The binder covers a surface of Ribonuclease H from Eubacteriales where aromatic and aliphatic side chains lie among charged ones. It is a helical minibinder of 85 residues. All structures and binding effects described here are predicted by computation, and none is measured.

Target: MAKKKIYAVRKGHKTGLFYTWDECKKAVHGYSGAEYKGFLTKEEAEAFLNIGAAKTTTNKNSSTTTSVDSTALTTSTSDRLVVYVDGSFDVSIQKYSFGCVILLEDGRIIERSGNGEEPELLAIRNVAGEMHGAMYAVQWAFENGYFSVVIHYDYEGIEKWATGVWSAKNPHTKKYAAFMKRMQEKIEVIFQKVKAHSGDFYNERVDKLAKKALVEGHGIPDVDVYREKNRK

Starting binder: SDEFFAEVLEAAEDSFENPEAFLDLLDEYIDDVEEDGDNDFEQFLQFLKNDLKNNSNVDPAEVFSDLYKVFFKDFFEEFLEEDEQ

At the outset, the binder's third helix lies across the target's Tyr155, Trp161 and Trp166, while its fourth reaches Ala123, Ile124 and Arg125. Each variant mutates the incumbent, the best binder so far.

## Variant 1

F47V and N50Q alter helix 3, where Phe47 packs against the target's Ile124, Val127 and Tyr155, and Asn50 against Tyr155. If both are made, predicted binding is comparable, and the incumbent stays.

In a shifted pose, Val47 keeps only Val127, while Gln50 retains Tyr155 and hydrogen-bonds to the target's Glu130. Gains and losses may cancel.

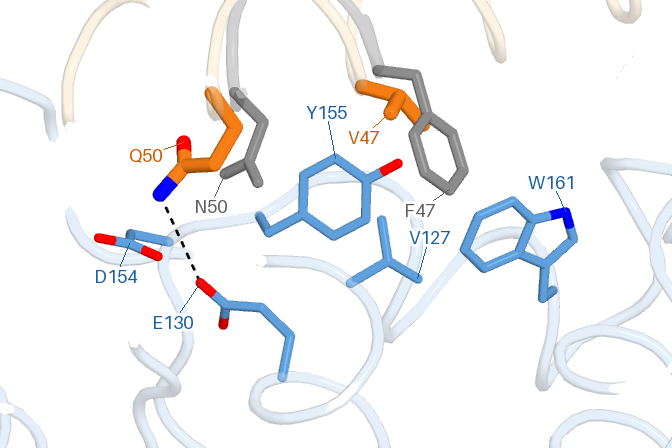
F47V and N50Q near the target's Val127, Glu130 and Tyr155, with old side chains gray, new ones orange and target residues blue. Here and below, any dashes link polar atoms that lie close in one sampled model; some don't hold up in repeat predictions, and the text doesn't count them.

## Variant 2

D40E lengthens an aspartate paired with the target's Lys169, and L67I changes a helix 4 leucine that grazes Arg125. As a result, predicted affinity falls sharply, and both are discarded.

No reliable pose emerges, so the cause is unclear. Even conservative substitutions can be costly.

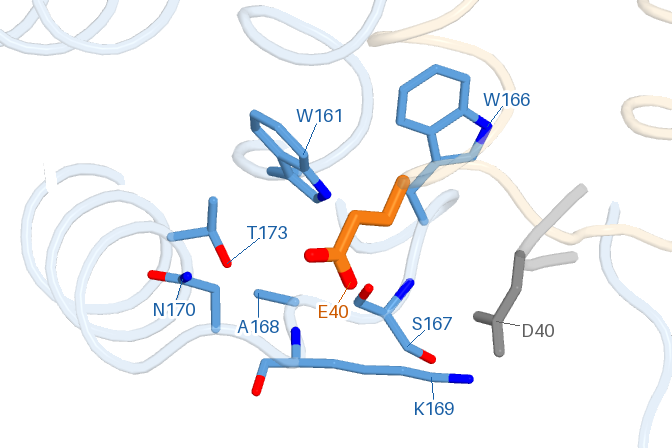
D40E, superposed on the earlier pose, near the target's Ser167 and Lys169.

## Variant 3

Q43L accompanies F47M, at the aromatic position just described. Gln43 hydrogen-bonds to the target's Tyr155, Trp161 and Ser167 and packs against Trp166. Engineered into the incumbent, the pair greatly loosens modelled binding and is dropped.

The binder cannot be placed confidently. Leucine has no side-chain hydrogen bonds to offer, a plausible cause, though methionine may contribute.

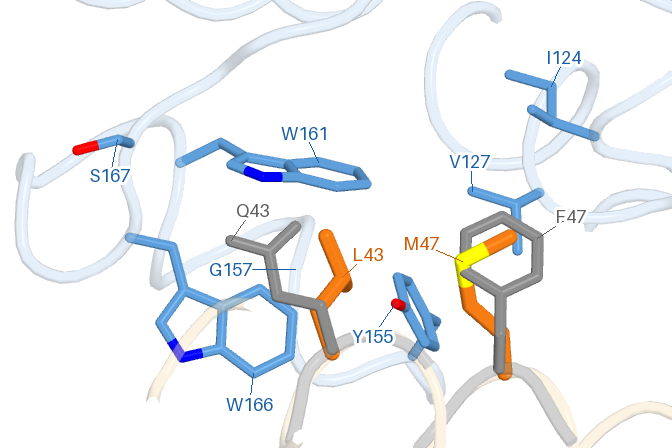
Q43L and F47M, superposed on the earlier pose, near the target's Tyr155, Trp161 and Trp166.

## Variant 4

D51I and K53R replace residues salt-bridged to the target's Arg125 and Asp154, respectively. N54K replaces one that brushes Asn126. The variant's predicted affinity is maintained, so the incumbent stands.

Ile51 packs against Arg125, Arg53 finds no lasting partner, and Lys54 pairs with the target's Asp86, Glu130 and Asp154. The pose shifts and the binder's Asp38 loses the target's Lys37, so losses may offset the new salt bridges.

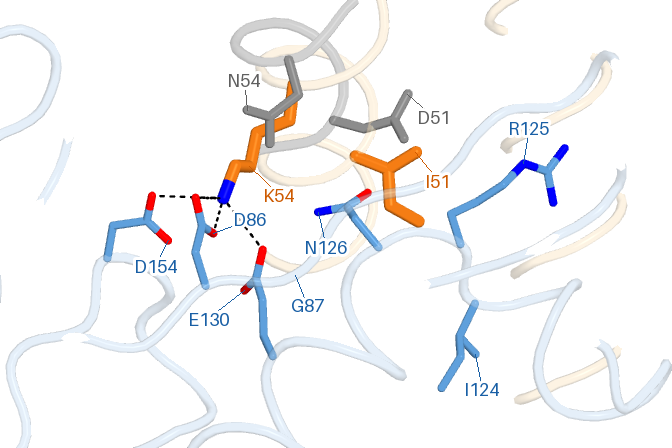
D51I and N54K beside the target's Arg125, Asp86, Glu130 and Asp154.

## Variant 5

N39E changes a residue with no stable target contact, while N50Q and D51I change the partners of the target's Tyr155 and Arg125. This binder is a weaker predicted hit than the incumbent and is set aside.

Its pose is uncertain, leaving the loss unexplained. N50Q and D51I each appear in a neutral variant above, so context may matter.

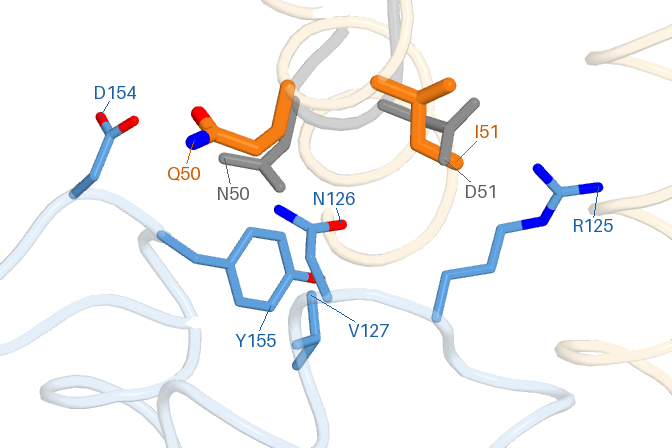
N50Q and D51I, superposed on the earlier pose, near the target's Arg125 and Tyr155.

## Variant 6

E42F replaces a glutamate resting on the target's Trp166, and K53R again replaces the partner of Asp154. With these mutations, binding is likely to be poorer, and neither is kept.

There is no dependable pose to interpret. K53R is tolerated in variant 4, which casts some suspicion on the bulky phenylalanine.

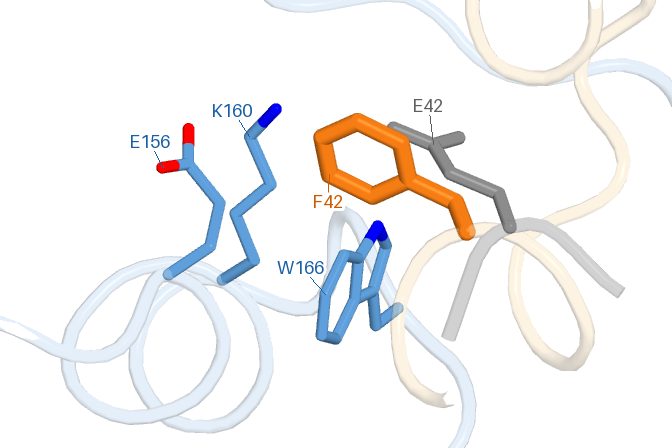
E42F, superposed on the earlier pose, near the target's Glu156, Lys160 and Trp166.

## Variant 7

D36E and F75L accompany K53R. Asp36 touches the target's Tyr7, Phe75 its Ile124 and Asn170, and Lys53 its Asp154. Computed affinity holds, and the incumbent remains.

Glu36 only skims the target, and Arg53 and Leu75 make no persistent contact. The original contacts therefore seem dispensable.

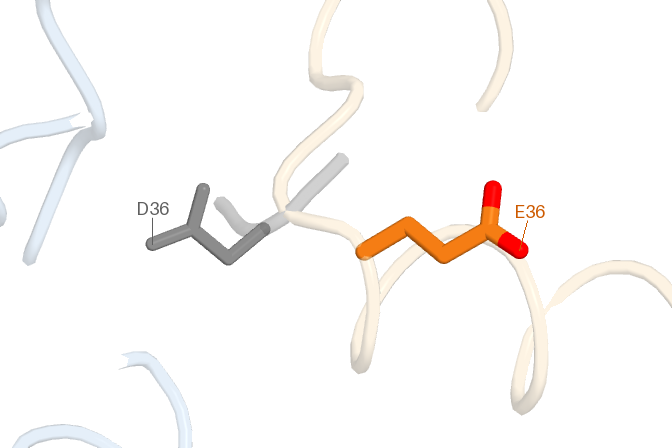
D36E, with the old binder superposed on the new pose and no target residue near enough to draw.

## Variant 8

E13K reverses a charge in helix 1, away from the interface. F47V shrinks the ring lying against the target's Ile124, Val127 and Tyr155. Together they tighten predicted binding, and this variant becomes the incumbent.

Lys13 makes no steady contact, while Val47 meets the target's Trp161. The pose shifts, letting the binder's Asn50 and Asn55 hydrogen-bond to the target's Glu130 and Asn126, respectively. A smaller side chain may let the helix settle differently, but F47V is neutral alongside N50Q, and a charge effect from Lys13 remains possible.

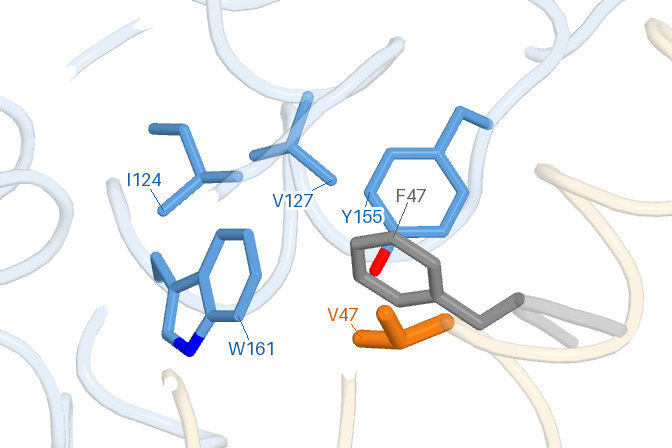
F47V among the target's Ile124, Val127, Tyr155 and Trp161.

## Variant 9

E35R replaces a helix 2 residue packed against the target's Trp21. N54K replaces one at the fringe of Asn126, Glu130 and Asp207. The variant's predicted affinity increases, and both mutations are carried forward.

Arg35 has no stable partner. Lys54 packs against the target's Asn126 and forms salt bridges with Asp86, Glu130 and Asp154. A flexible, positive side chain suits this acidic cluster and may explain the gain, although the same bridges bring no net benefit in variant 4.

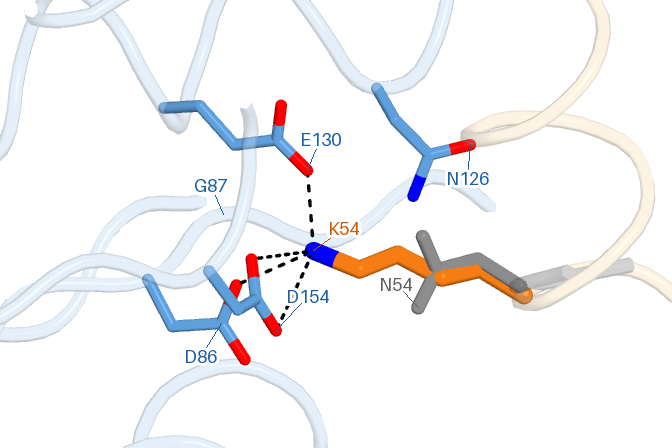
N54K facing the target's Asp86, Glu130 and Asp154, with the old binder superposed.

## Variant 10

N39S and N50F replace two asparagines. Asn39 now hydrogen-bonds to the target's Val165 backbone and touches Trp166, while Asn50 bonds to Glu130 and touches Tyr155. The resulting binder is a weaker predicted hit and is not retained.

Ser39 scarcely reaches Trp166. Phe50 packs broadly, but the pose moves and the binder's Lys54 loses its bridges to Glu130 and Asp154. A nonpolar ring probably compensates poorly for lost polar bonds beside these carboxylates.

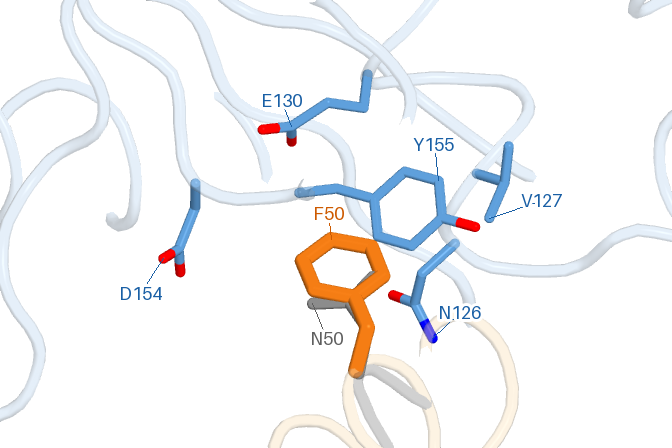
N50F near the target's Glu130, Asp154 and Tyr155, with the old binder superposed.

## Variant 11

E34K reverses a charge that pairs with the target's Lys160 and lies near Glu156. D51Q neutralizes the partner of Arg125. If both are made, binding is likely to be far poorer, so the incumbent stays.

No trustworthy pose results. Removing both salt bridges could be responsible, but their effects cannot be separated.

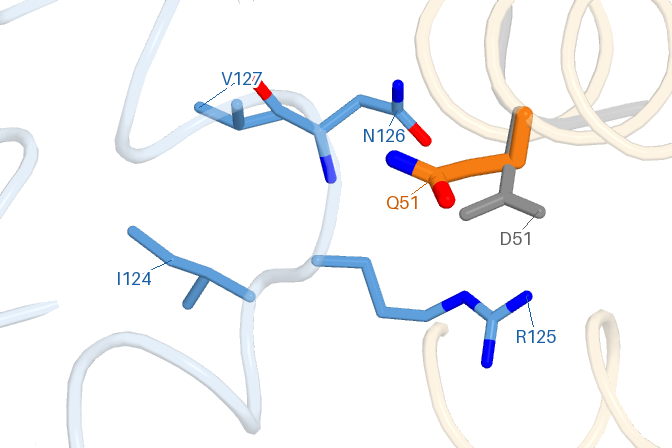
D51Q, superposed on the earlier pose, near the target's Ile124 and Arg125.

## Variant 12

N39E, Q46S and D51I all lie in helix 3. Asn39 contacts the target's Val165 and Trp166, Gln46 its Glu156 and Trp166, and Asp51 its Arg125. As a result of these mutations, predicted affinity increases, giving a new incumbent.

The pose shifts. Glu39 hydrogen-bonds to the target's Ser167 backbone, Ser46 bonds to Tyr155 and Glu156, and Ile51 packs against Ile124 and Arg125. A short hydroxyl side chain may allow a close fit, while isoleucine supplies nonpolar contact. Yet N39E and D51I also occur in the weaker variant 5, so their value may depend on their neighbors.

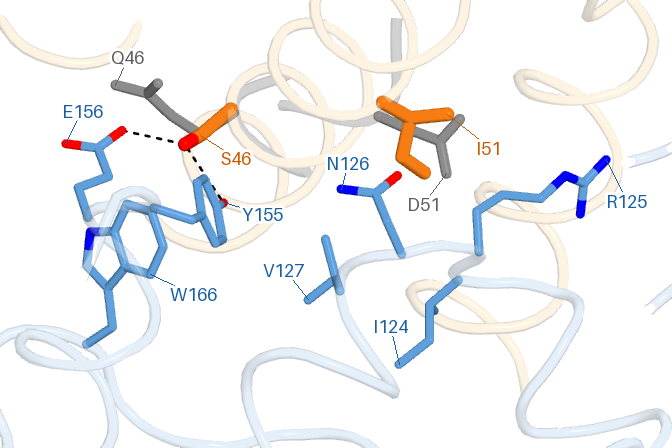
Q46S and D51I near the target's Tyr155, Glu156, Ile124 and Arg125, with the old binder superposed.

## Variant 13

R35A trims a residue that now packs against the target's Trp21 and bonds through its backbone to Tyr7. E42R replaces one that packs against and hydrogen-bonds to Trp166. Engineered into the incumbent, they preserve modelled binding and are not adopted.

Ala35 loses contact. Arg42 stays on Trp166 and pairs with the target's Glu156 but also approaches Lys160, so attraction and repulsion may balance.

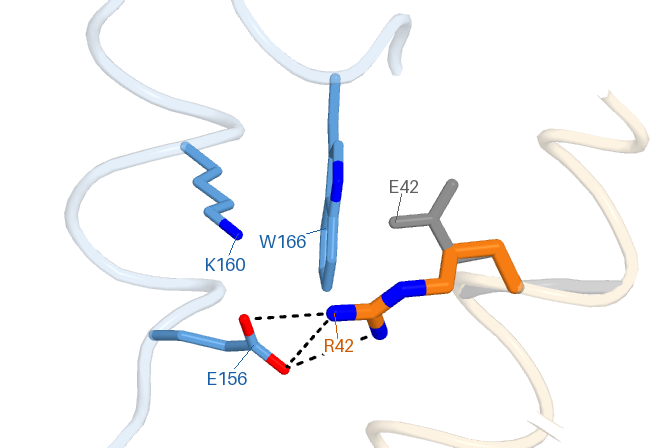
E42R near the target's Glu156, Lys160 and Trp166, with the old binder superposed.

## Variant 14

S46A removes the hydroxyl bonded to the target's Tyr155 and Glu156. K54A removes a side chain now paired with Asp86 and packed against Asn126. Predicted affinity decreases steeply, and the incumbent stands.

Ala46 keeps only Trp166, and Ala54 hardly reaches Asn126. Losing polar anchors at both sites is the likely cause.

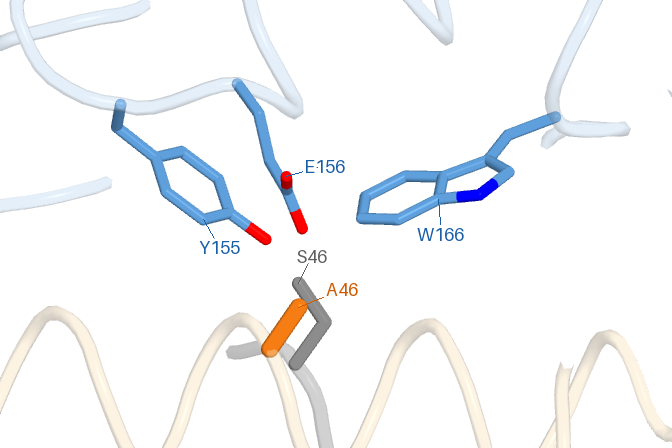
S46A beside the target's Tyr155, Glu156 and Trp166.

## Variant 15

V47W and N50W enlarge two residues that pack against the target's Tyr155. Val47 also touches Trp161, and Asn50 bonds to Asn126. This binder is a weaker predicted hit and is passed over.

Trp47 reaches the target's Ile124, Val127 and Thr173, and Trp50 bonds to Glu130. However, the binder's Ser46, Ile51 and Lys54 all lose packing, suggesting that the large rings crowd their neighbors out.

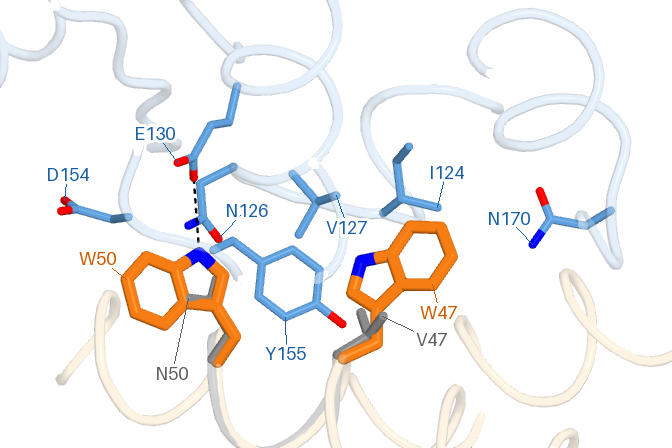
V47W and N50W near the target's Ile124, Val127, Glu130 and Tyr155.

## Variant 16

D31F, E42L and S46A replace polar side chains. Asp31 touches the target's Trp21 and pairs with Lys25, Glu42 hydrogen-bonds to Trp166, and Ser46 bonds to Tyr155 and Glu156. With all three made, binding is likely to be poorer, and none is kept.

Phe31 spreads over the target's Trp21, Lys25, Val28, His29 and Tyr36, while Leu42 and Ala46 merely rest on Trp166. Added packing apparently cannot replace the polar bonds. Both variants containing S46A lose ground, though neither isolates it.

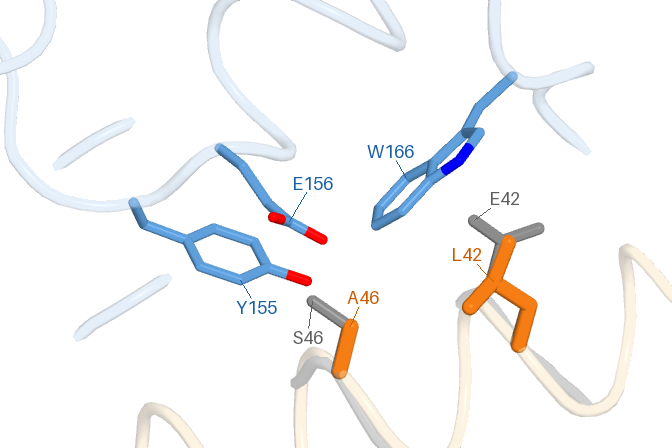
E42L and S46A near the target's Tyr155, Glu156 and Trp166, with the old binder superposed.

## Variant 17

E34M changes a residue now lying against the target's Trp21, and K54Y replaces the partner of Asp86 and Asn126. Predicted affinity holds, and the incumbent is unchanged.

Met34 packs against the target's Trp21 and Tyr36, and Tyr54 hydrogen-bonds to Asp154. A neutral donor may thus substitute for a positive charge here.

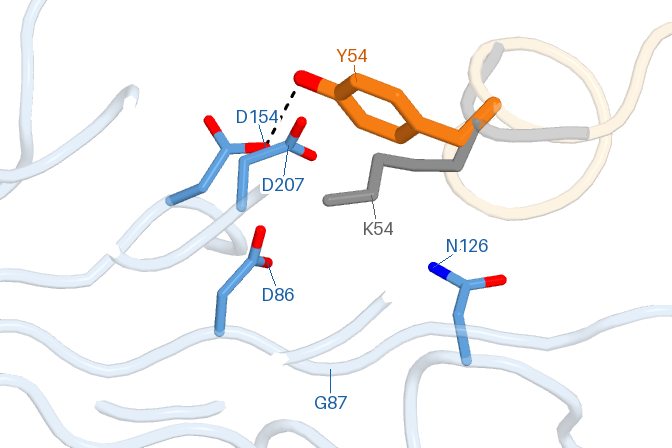
K54Y near the target's Asp86, Asn126 and Asp154.

## What the target wants

The best design is variant 12, which carries E13K, E35R, N39E, Q46S, F47V, D51I and N54K. It has a confidently modelled interface and is predicted to bind far better than the starting binder.

Final binder: SDEFFAEVLEAAKDSFENPEAFLDLLDEYIDDVERDGDEDFEQFLSVLKNILKKNSNVDPAEVFSDLYKVFFKDFFEEFLEEDEQ

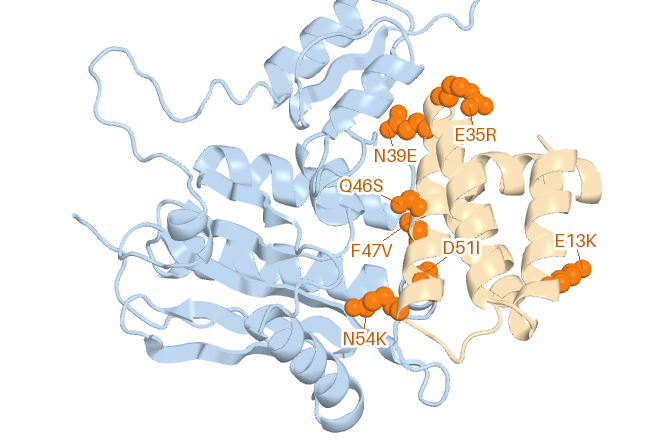
The final complex, with the target pale blue, the binder pale orange and mutated side chains as orange spheres.

Helix 3 carries the interface. The predictions favor hydrogen-bonding side chains at binder positions 39, 43 and 46, facing the target's Tyr155, Glu156, Trp161, Trp166 and Ser167, with Asp40 retained beside Lys169. They favor a compact hydrophobe at 47, a modest polar residue at 50, isoleucine at 51 against the target's Ile124 and Arg125, and a long donor such as lysine at 54 for the acidic cluster. Helix 2 adds packing on the target's Trp21, and helix 4 on Ile124.

The predictions disfavor introducing large aromatics at binder positions 42, 47 and 50, and stripping polar groups from 43, 46 and 54. Because every variant combines mutations, these preferences are inferences, but they suggest that fit and polar partners matter more here than added bulk.